Editing an antibody Fv against a DUF721 domain-containing protein

The target is a DUF721 domain-containing protein, with this sequence: MGEYSLGDALKYFLNHSKLKGYIQALQIEDVWEQIMGKTIAKYTEKIQIQGKTLFISTSMAPLKQELLYQKENIIKRVNETLGENTINNVVIQ

The starting Fv, numbered sequentially along each chain: VH: EVQLQQSGAELVKPGASVKISCKASGYSSSFSIDNWVKQSRGKSLEWIGYIFPYDADTNYNQRFKGKATLTVDKSSSTAYIQLNSLTSEDSAVYYCARGAFGMGDRMAYWGQGTSVTVSS VL: DIVMTQTTSSLSASLGDRVTISCRASQDISFRFNWYQQKPDGTVKLLLYYNYNLMSGVPSRFSGSGSGTDYSLTISNLEPEDIATYYCQQPLGDEYTFGGGTKLEIK

Folding the sequences together gives this model.
Amino acid sequence: MGEYSLGDALKYFLNHSKLKGYIQALQIEDVWEQIMGKTIAKYTEKIQIQGKTLFISTSMAPLKQELLYQKENIIKRVNETLGENTINNVVIQ
Amino acid sequence: EVQLQQSGAELVKPGASVKISCKASGYSSSFSIDNWVKQSRGKSLEWIGYIFPYDADTNYNQRFKGKATLTVDKSSSTAYIQLNSLTSEDSAVYYCARGAFGMGDRMAYWGQGTSVTVSS
Amino acid sequence: DIVMTQTTSSLSASLGDRVTISCRASQDISFRFNWYQQKPDGTVKLLLYYNYNLMSGVPSRFSGSGSGTDYSLTISNLEPEDIATYYCQQPLGDEYTFGGGTKLEIK
């Protein structure tokens, strides 16, 4: 039996669980603050995962521009936190 | 690349006030904050607070409430810190630093520092 | 309030060495911290953010590692321009805080 970290085991479970979609929907707001910090979370009006797309809503044009700049980093961090292949796209509304 | 230029060194008497400017030039994200950091001689960096130019919202280190007031002039891309009722404990180098949000709020660009010396 | 501790205040190393600088947080910060370099002339630069993301222009010989409360900055193949004081900083709490700094010198 190979040695696995607790983090690796949790990621494996989340990726192969039929509860994956429910857990992702419940946790995305906390994960967003964990990744991006309190300031971005404060000015984010709505965030949700639908399919493999993360939808981020804000009426603040400067935040939209910053999030567009960081799309690839956002995908990487969400997938590291919630499990590989959780999202492959970000839409900023 | 953002560049931050701070106003020059200040030599002042106890009880006075001083106002330090920090002017940004070059490309600047419109979603960024202006931080101020104190460093006394031979000491660590100490965060004073930030101001968000978009809505002038401020967040202060509790130690500096009443001592420091942060303001911004968006039309000139200039942030300010005013230090009141100066004592020898306020002698330090003061840095401005413009933060980039996301992936842990961070101070991506720093001014050159402004030395404040309070002497009798 | 989250306290950042750098227990090593001064460190000497030879050119070409691999150097590791440690930082401990008083609570779990889950990678939400940054590393700064302050040159002897007072110039401050952000090196890494969110543990291991390099700022543009920072050489790849700088790397970050760790988790939970214990984090490290590693400089491989030490060069003369790496003479500086290194600070960790957290932005998770209500107030941002810095570590006490680790001064790196070439022996």

All structures and changes in binding described here come from computation, not measurement.

The first variant is VH G99T, in CDR-H3, where the glycine has no stable contact with the target. With this edit, the Fv is predicted to bind more strongly. The threonine makes no lasting contact either, but VH F52 replaces VH F31 against target T39, VH D105 loses its hydrogen bond to T39, and VL Y50 gains one to the backbone of target Q34. Threonine is less flexible than glycine and may help by shaping the loop. This variant becomes the working design.

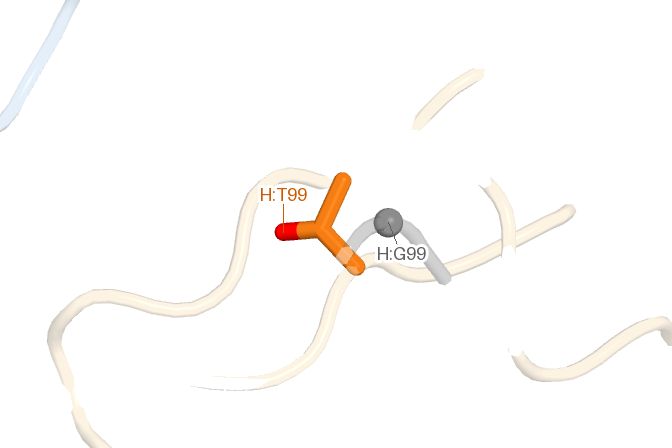
VH G99T, with the old binder overlaid on the new pose and no target residue near enough to draw; close-ups show old side chains in gray, new ones in orange and target residues in blue. Only one of the repeated predictions is pictured each time, with dashes for its possible hydrogen bonds; a bond that most other predictions lack is treated as absent in the text.

VH D55V replaces a CDR-H2 aspartate that hydrogen-bonds to target Y43. Predicted engagement with the target remains about steady. Valine cannot form that bond and only grazes Y43, while VH F52 and VH F101 gain contacts with target I40 and L63, respectively. Either the bond is worth little or the new packing offsets its loss. The aspartate stays.

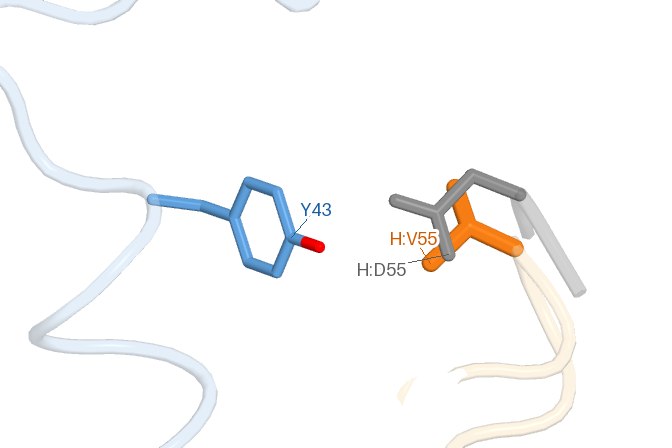
VH D55V beside target Y43.

Next comes VH I33D + VL P91T. The CDR-H1 isoleucine rests against target T39, and the CDR-L3 proline hydrogen-bonds through its backbone to target K38. This variant shows far better predicted binding. The aspartate hydrogen-bonds to T39, and the threonine keeps the backbone bond. Around K38, VH D105 gains a salt bridge, although VL G93 loses a backbone bond and the positive VL R32 comes close. Better polar pairing with T39 and K38 plausibly explains the gain, but neither edit can be credited alone. Both enter the working design.

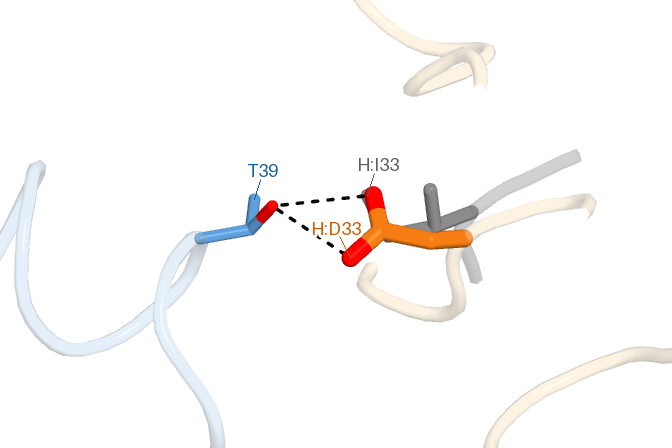
VH I33D beside target T39.

VL Y52S shrinks a CDR-L2 tyrosine that has no persistent target contact in the working design. The result is predicted to be about as tight a binder. Serine also stays clear of the target, and VH F101 loses its contact with target I74. The ring appears dispensable, but with nothing gained, the edit is dropped.

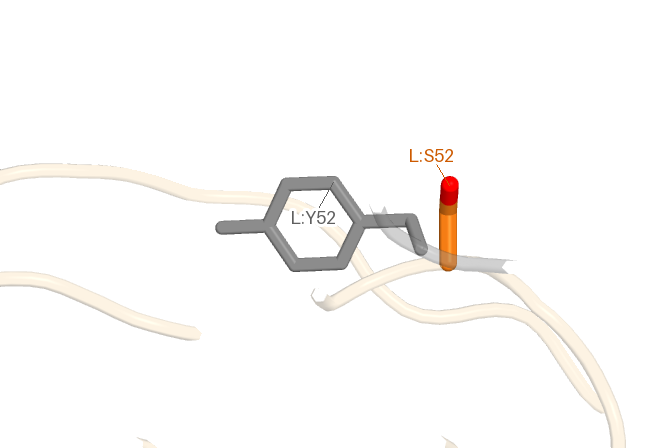
VL Y52S, with no target residue near enough to draw.

In VH S29N + VL Y96F, the CDR-H1 serine starts out hydrogen-bonded to target E66, and the CDR-L3 tyrosine lies against target K38. Adding this pair is expected to make binding much weaker. Asparagine keeps the bond to E66, but phenylalanine loses hold of K38. VH F101 also leaves target M36, Q70 and I74 and meets T39. The missing tyrosine hydroxyl may unsettle the neighboring loops, though this variant cannot separate the edits. Neither is kept.

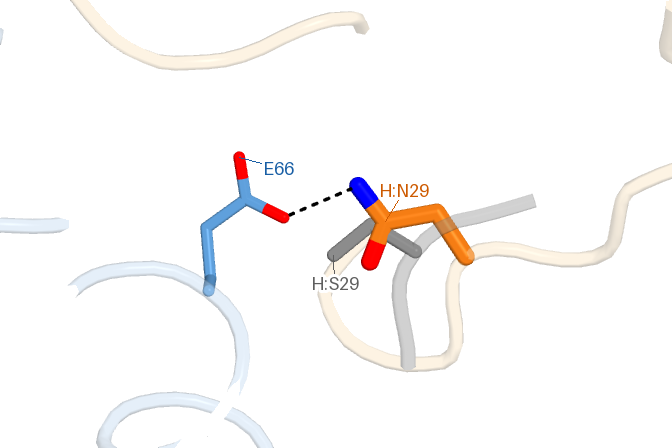
VH S29N beside target E66, with the old binder overlaid on the new pose.

VL L92Y changes a CDR-L3 leucine that only brushes target K38. With this edit, the Fv is predicted to bind about as strongly. Tyrosine brushes K38 just as lightly, so the larger side chain seems to find nothing more to grip. The working design is unchanged.

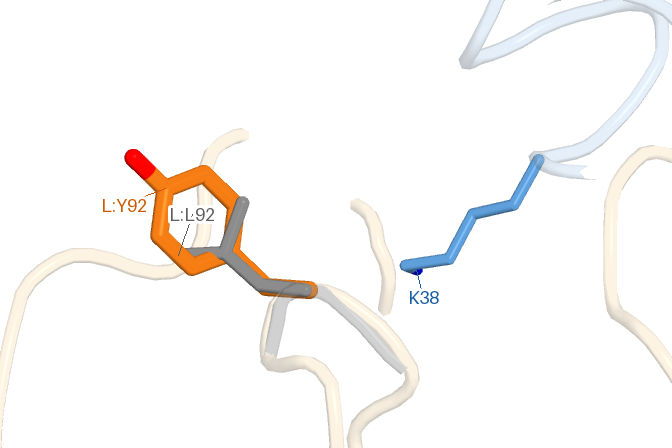
VL L92Y beside target K38.

VH F31L alters the CDR-H1 phenylalanine that sits against target I40, M60, P62, L63 and E66, a largely hydrophobic patch. Predicted engagement intensifies. Leucine reaches the same residues, while VH F52 gains contact with target M60, VH F101 trades target I74 for L63, and VL Y50 replaces VL Y49 against target R77. A smaller, still nonpolar side chain may let the neighboring rings settle more closely. The edit joins the working design.

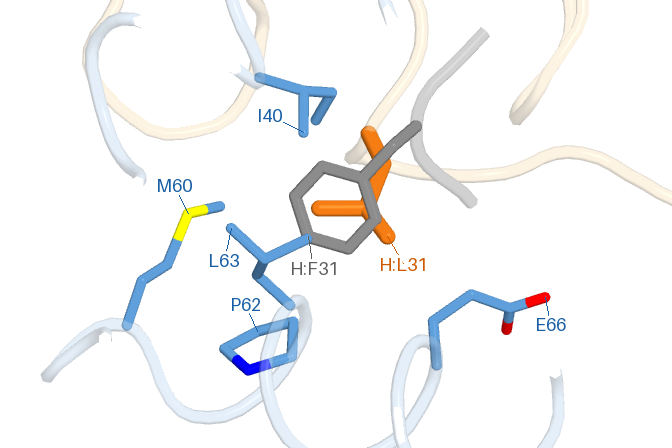
VH F31L among target I40, M60, P62, L63 and E66.

VH G104N adds a side chain to a CDR-H3 glycine whose backbone hydrogen-bonds to the backbone of target I35. The variant shows far poorer predicted binding. The bond shifts to target M36, VH D105 loses its packing with target K38, and VH R106 approaches the like-charged target R77. VL R32 and VL Y50 also lose contacts with target D30 and I35, respectively. Glycine probably allows a close approach to the helix that asparagine obstructs, and it is retained.

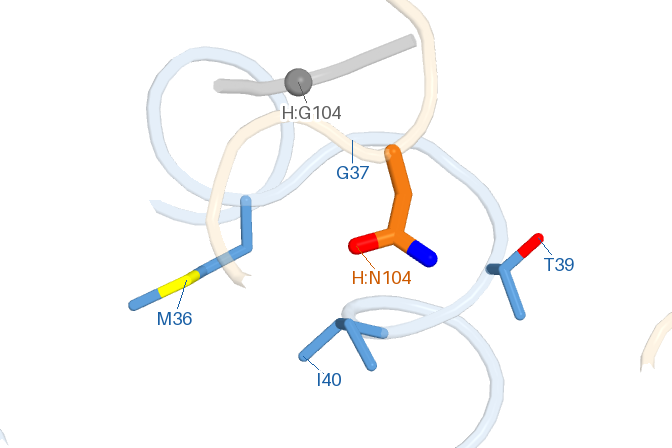
VH G104N with target M36, G37, T39 and I40.

VH L31Y + VL R32S changes the leucine in the hydrophobic patch and a CDR-L1 arginine. That arginine forms salt bridges with target D30 and E33, hydrogen-bonds to the D30 backbone and leans on E33 and Q34, though it lies near the positive K38. The result is predicted to be a much looser binder. Tyrosine covers the same patch and adds hydrogen bonds to the backbone of target P62 and L63, but serine has no stable contact. The contacts of VH F52 with target M60 and VH F101 with L63, both gained with leucine, disappear. Lost charge pairing and renewed crowding could each contribute, and both edits are discarded.

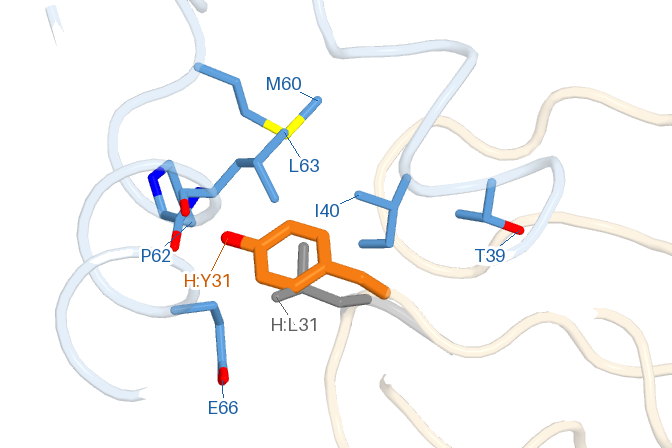
VH L31Y among target T39, I40, M60, P62, L63 and E66.

VH F52V replaces a CDR-H2 ring that spans target T39, Y43 and M60. Adding this edit is expected to weaken binding. Valine reaches only T39, and VH L31 moves toward Y43, losing target P62 and E66. New contacts from VH Y27 and VH F101 apparently do not compensate. Valine is probably too short to cover this surface, so phenylalanine stays.

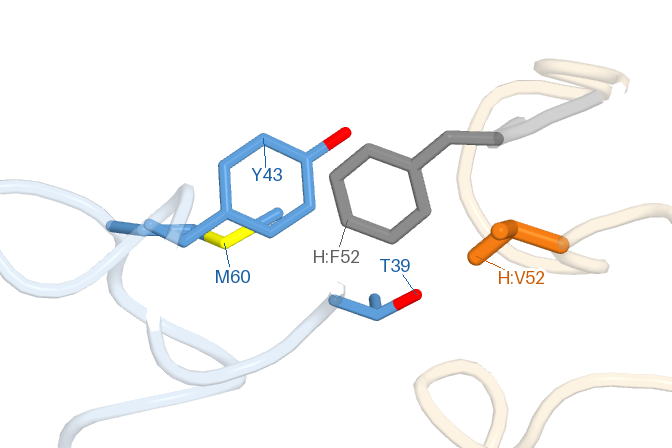
VH F52V with target T39, Y43 and M60.

VL N53K puts a positive charge in CDR-L2, where the asparagine only skims target R77. The edited Fv is predicted to bind about as strongly as the working design. Lysine forms a salt bridge with target E80 but also sits near the positive R77, so attraction and repulsion may cancel. The edit is not carried forward.

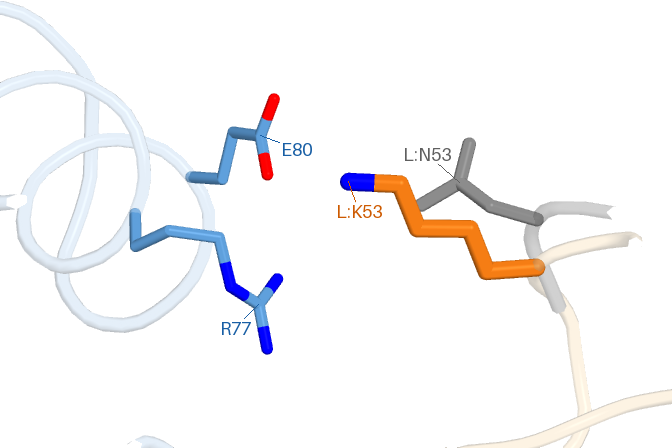
VL N53K beside target R77 and E80.

VL D94T removes a CDR-L3 charge that now makes only glancing contact with target K38. Predicted engagement remains roughly steady. Threonine has no lasting contact, and the aspartate probably adds little while VH D105 pairs with K38. The working design stands.

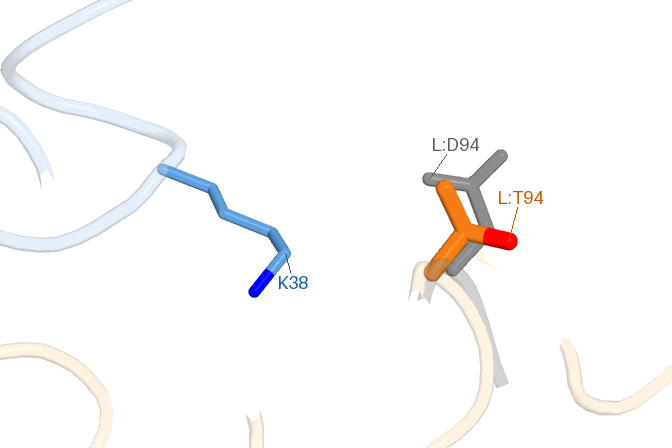
VL D94T near target K38.

VH S29N + VL L92Y combines two edits seen earlier. In the current model, the serine has no stable contact and the leucine backbone hydrogen-bonds to target K38. The variant shows essentially unchanged predicted binding. Asparagine grazes target E66, VL Y50 loses contact with target R77, and tyrosine keeps the backbone bond, which needs no particular side chain. The apparent tolerance of VH S29N points toward VL Y96F as the cause of the earlier drop, although the background differs. Neither edit is adopted.

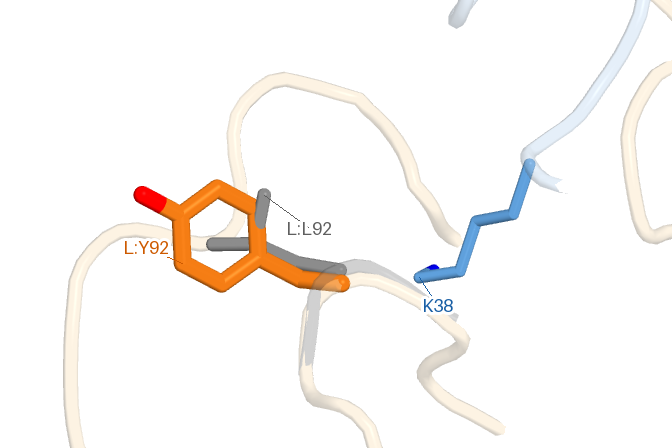
VL L92Y beside target K38.

VL T91G strips the side chain from the CDR-L3 threonine, whose backbone also bonds to target K38. The result is predicted to be a looser binder. That bond survives, but VL R32 loses its hydrogen bond to the target D30 backbone, and VL Y50 gives up target R77 and T81 while bonding to the Q34 backbone. Threonine may brace the neighboring loops in a way glycine cannot, and it stays.

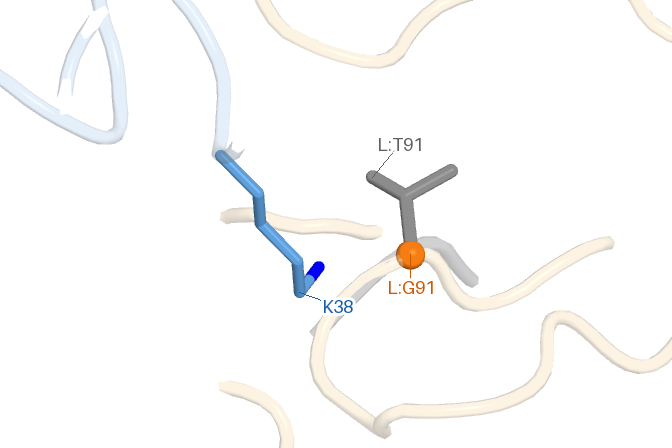
VL T91G beside target K38.

In VH S29N + VH M103Q, the serine has no stable contact and the CDR-H3 methionine only brushes target I35. Adding the pair is expected to make little difference to binding. Asparagine grazes target E66 and glutamine grazes I35, suggesting that both positions are peripheral. VL Y50 again trades contacts, including target R77 and T81, for the Q34 backbone, so that shift alone does not explain the loss with VL T91G. The pair is left out.

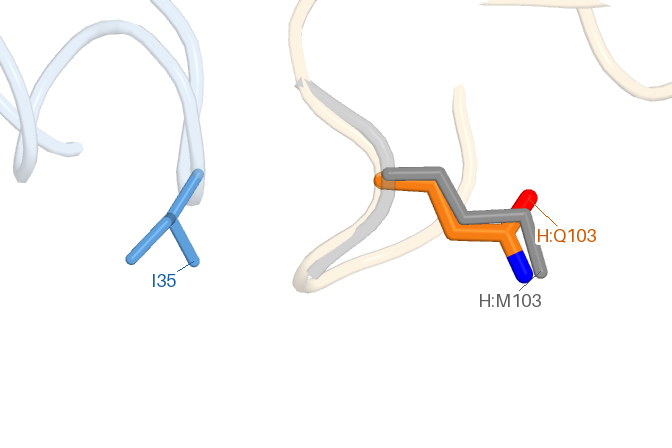
VH M103Q beside target I35.

The best design overall carries VH F31L + VH I33D + VH G99T + VL P91T. It has a confidently modelled interface and is predicted to bind far more strongly than the starting Fv.

Its sequence is: VH: EVQLQQSGAELVKPGASVKISCKASGYSSSLSDDNWVKQSRGKSLEWIGYIFPYDADTNYNQRFKGKATLTVDKSSSTAYIQLNSLTSEDSAVYYCARTAFGMGDRMAYWGQGTSVTVSS VL: DIVMTQTTSSLSASLGDRVTISCRASQDISFRFNWYQQKPDGTVKLLLYYNYNLMSGVPSRFSGSGSGTDYSLTISNLEPEDIATYYCQQTLGDEYTFGGGTKLEIK

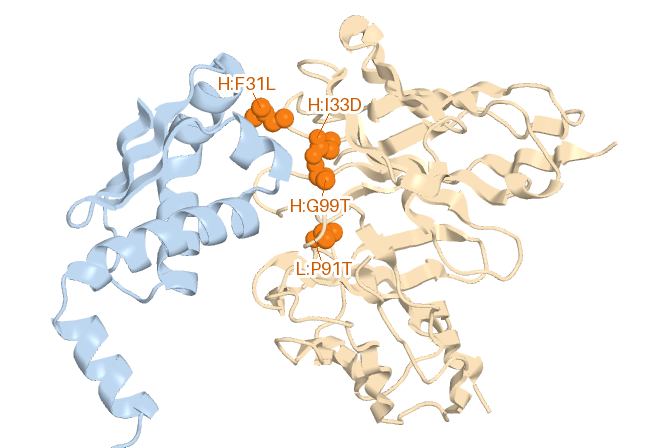
The whole final complex, with the target in pale blue, the binder in pale orange and side chains that differ from the start as orange spheres.

The predictions favor a binder that covers the target's mostly helical patch of I40, Y43, M60, P62 and L63 with well-fitted nonpolar side chains. Leucine does better than phenylalanine at VH 31, while phenylalanine does better than valine at VH 52. VH Y54 and VH F101 complete the cover, though neither is varied. In CDR-H3, the predictions favor threonine at VH 99 and glycine at VH 104, against the target I35 backbone.

On the polar side, the best model pairs VH D33 with target T39, VH D105 with target K38, and VL R32 with target D30 and E33. Backbone bonds from VL T91 and VL L92 also hold K38, with threonine preferred over glycine at VL 91. The substitutions tried at VH 29, 55 and 103 and VL 52, 53, 92 and 94 offer no predicted gain. The predictions argue against adding bulk at VH 104 or shortening VH F52 and, less certainly because those edits come in pairs, against tyrosine at VH 31 or giving up VL R32 or VL Y96.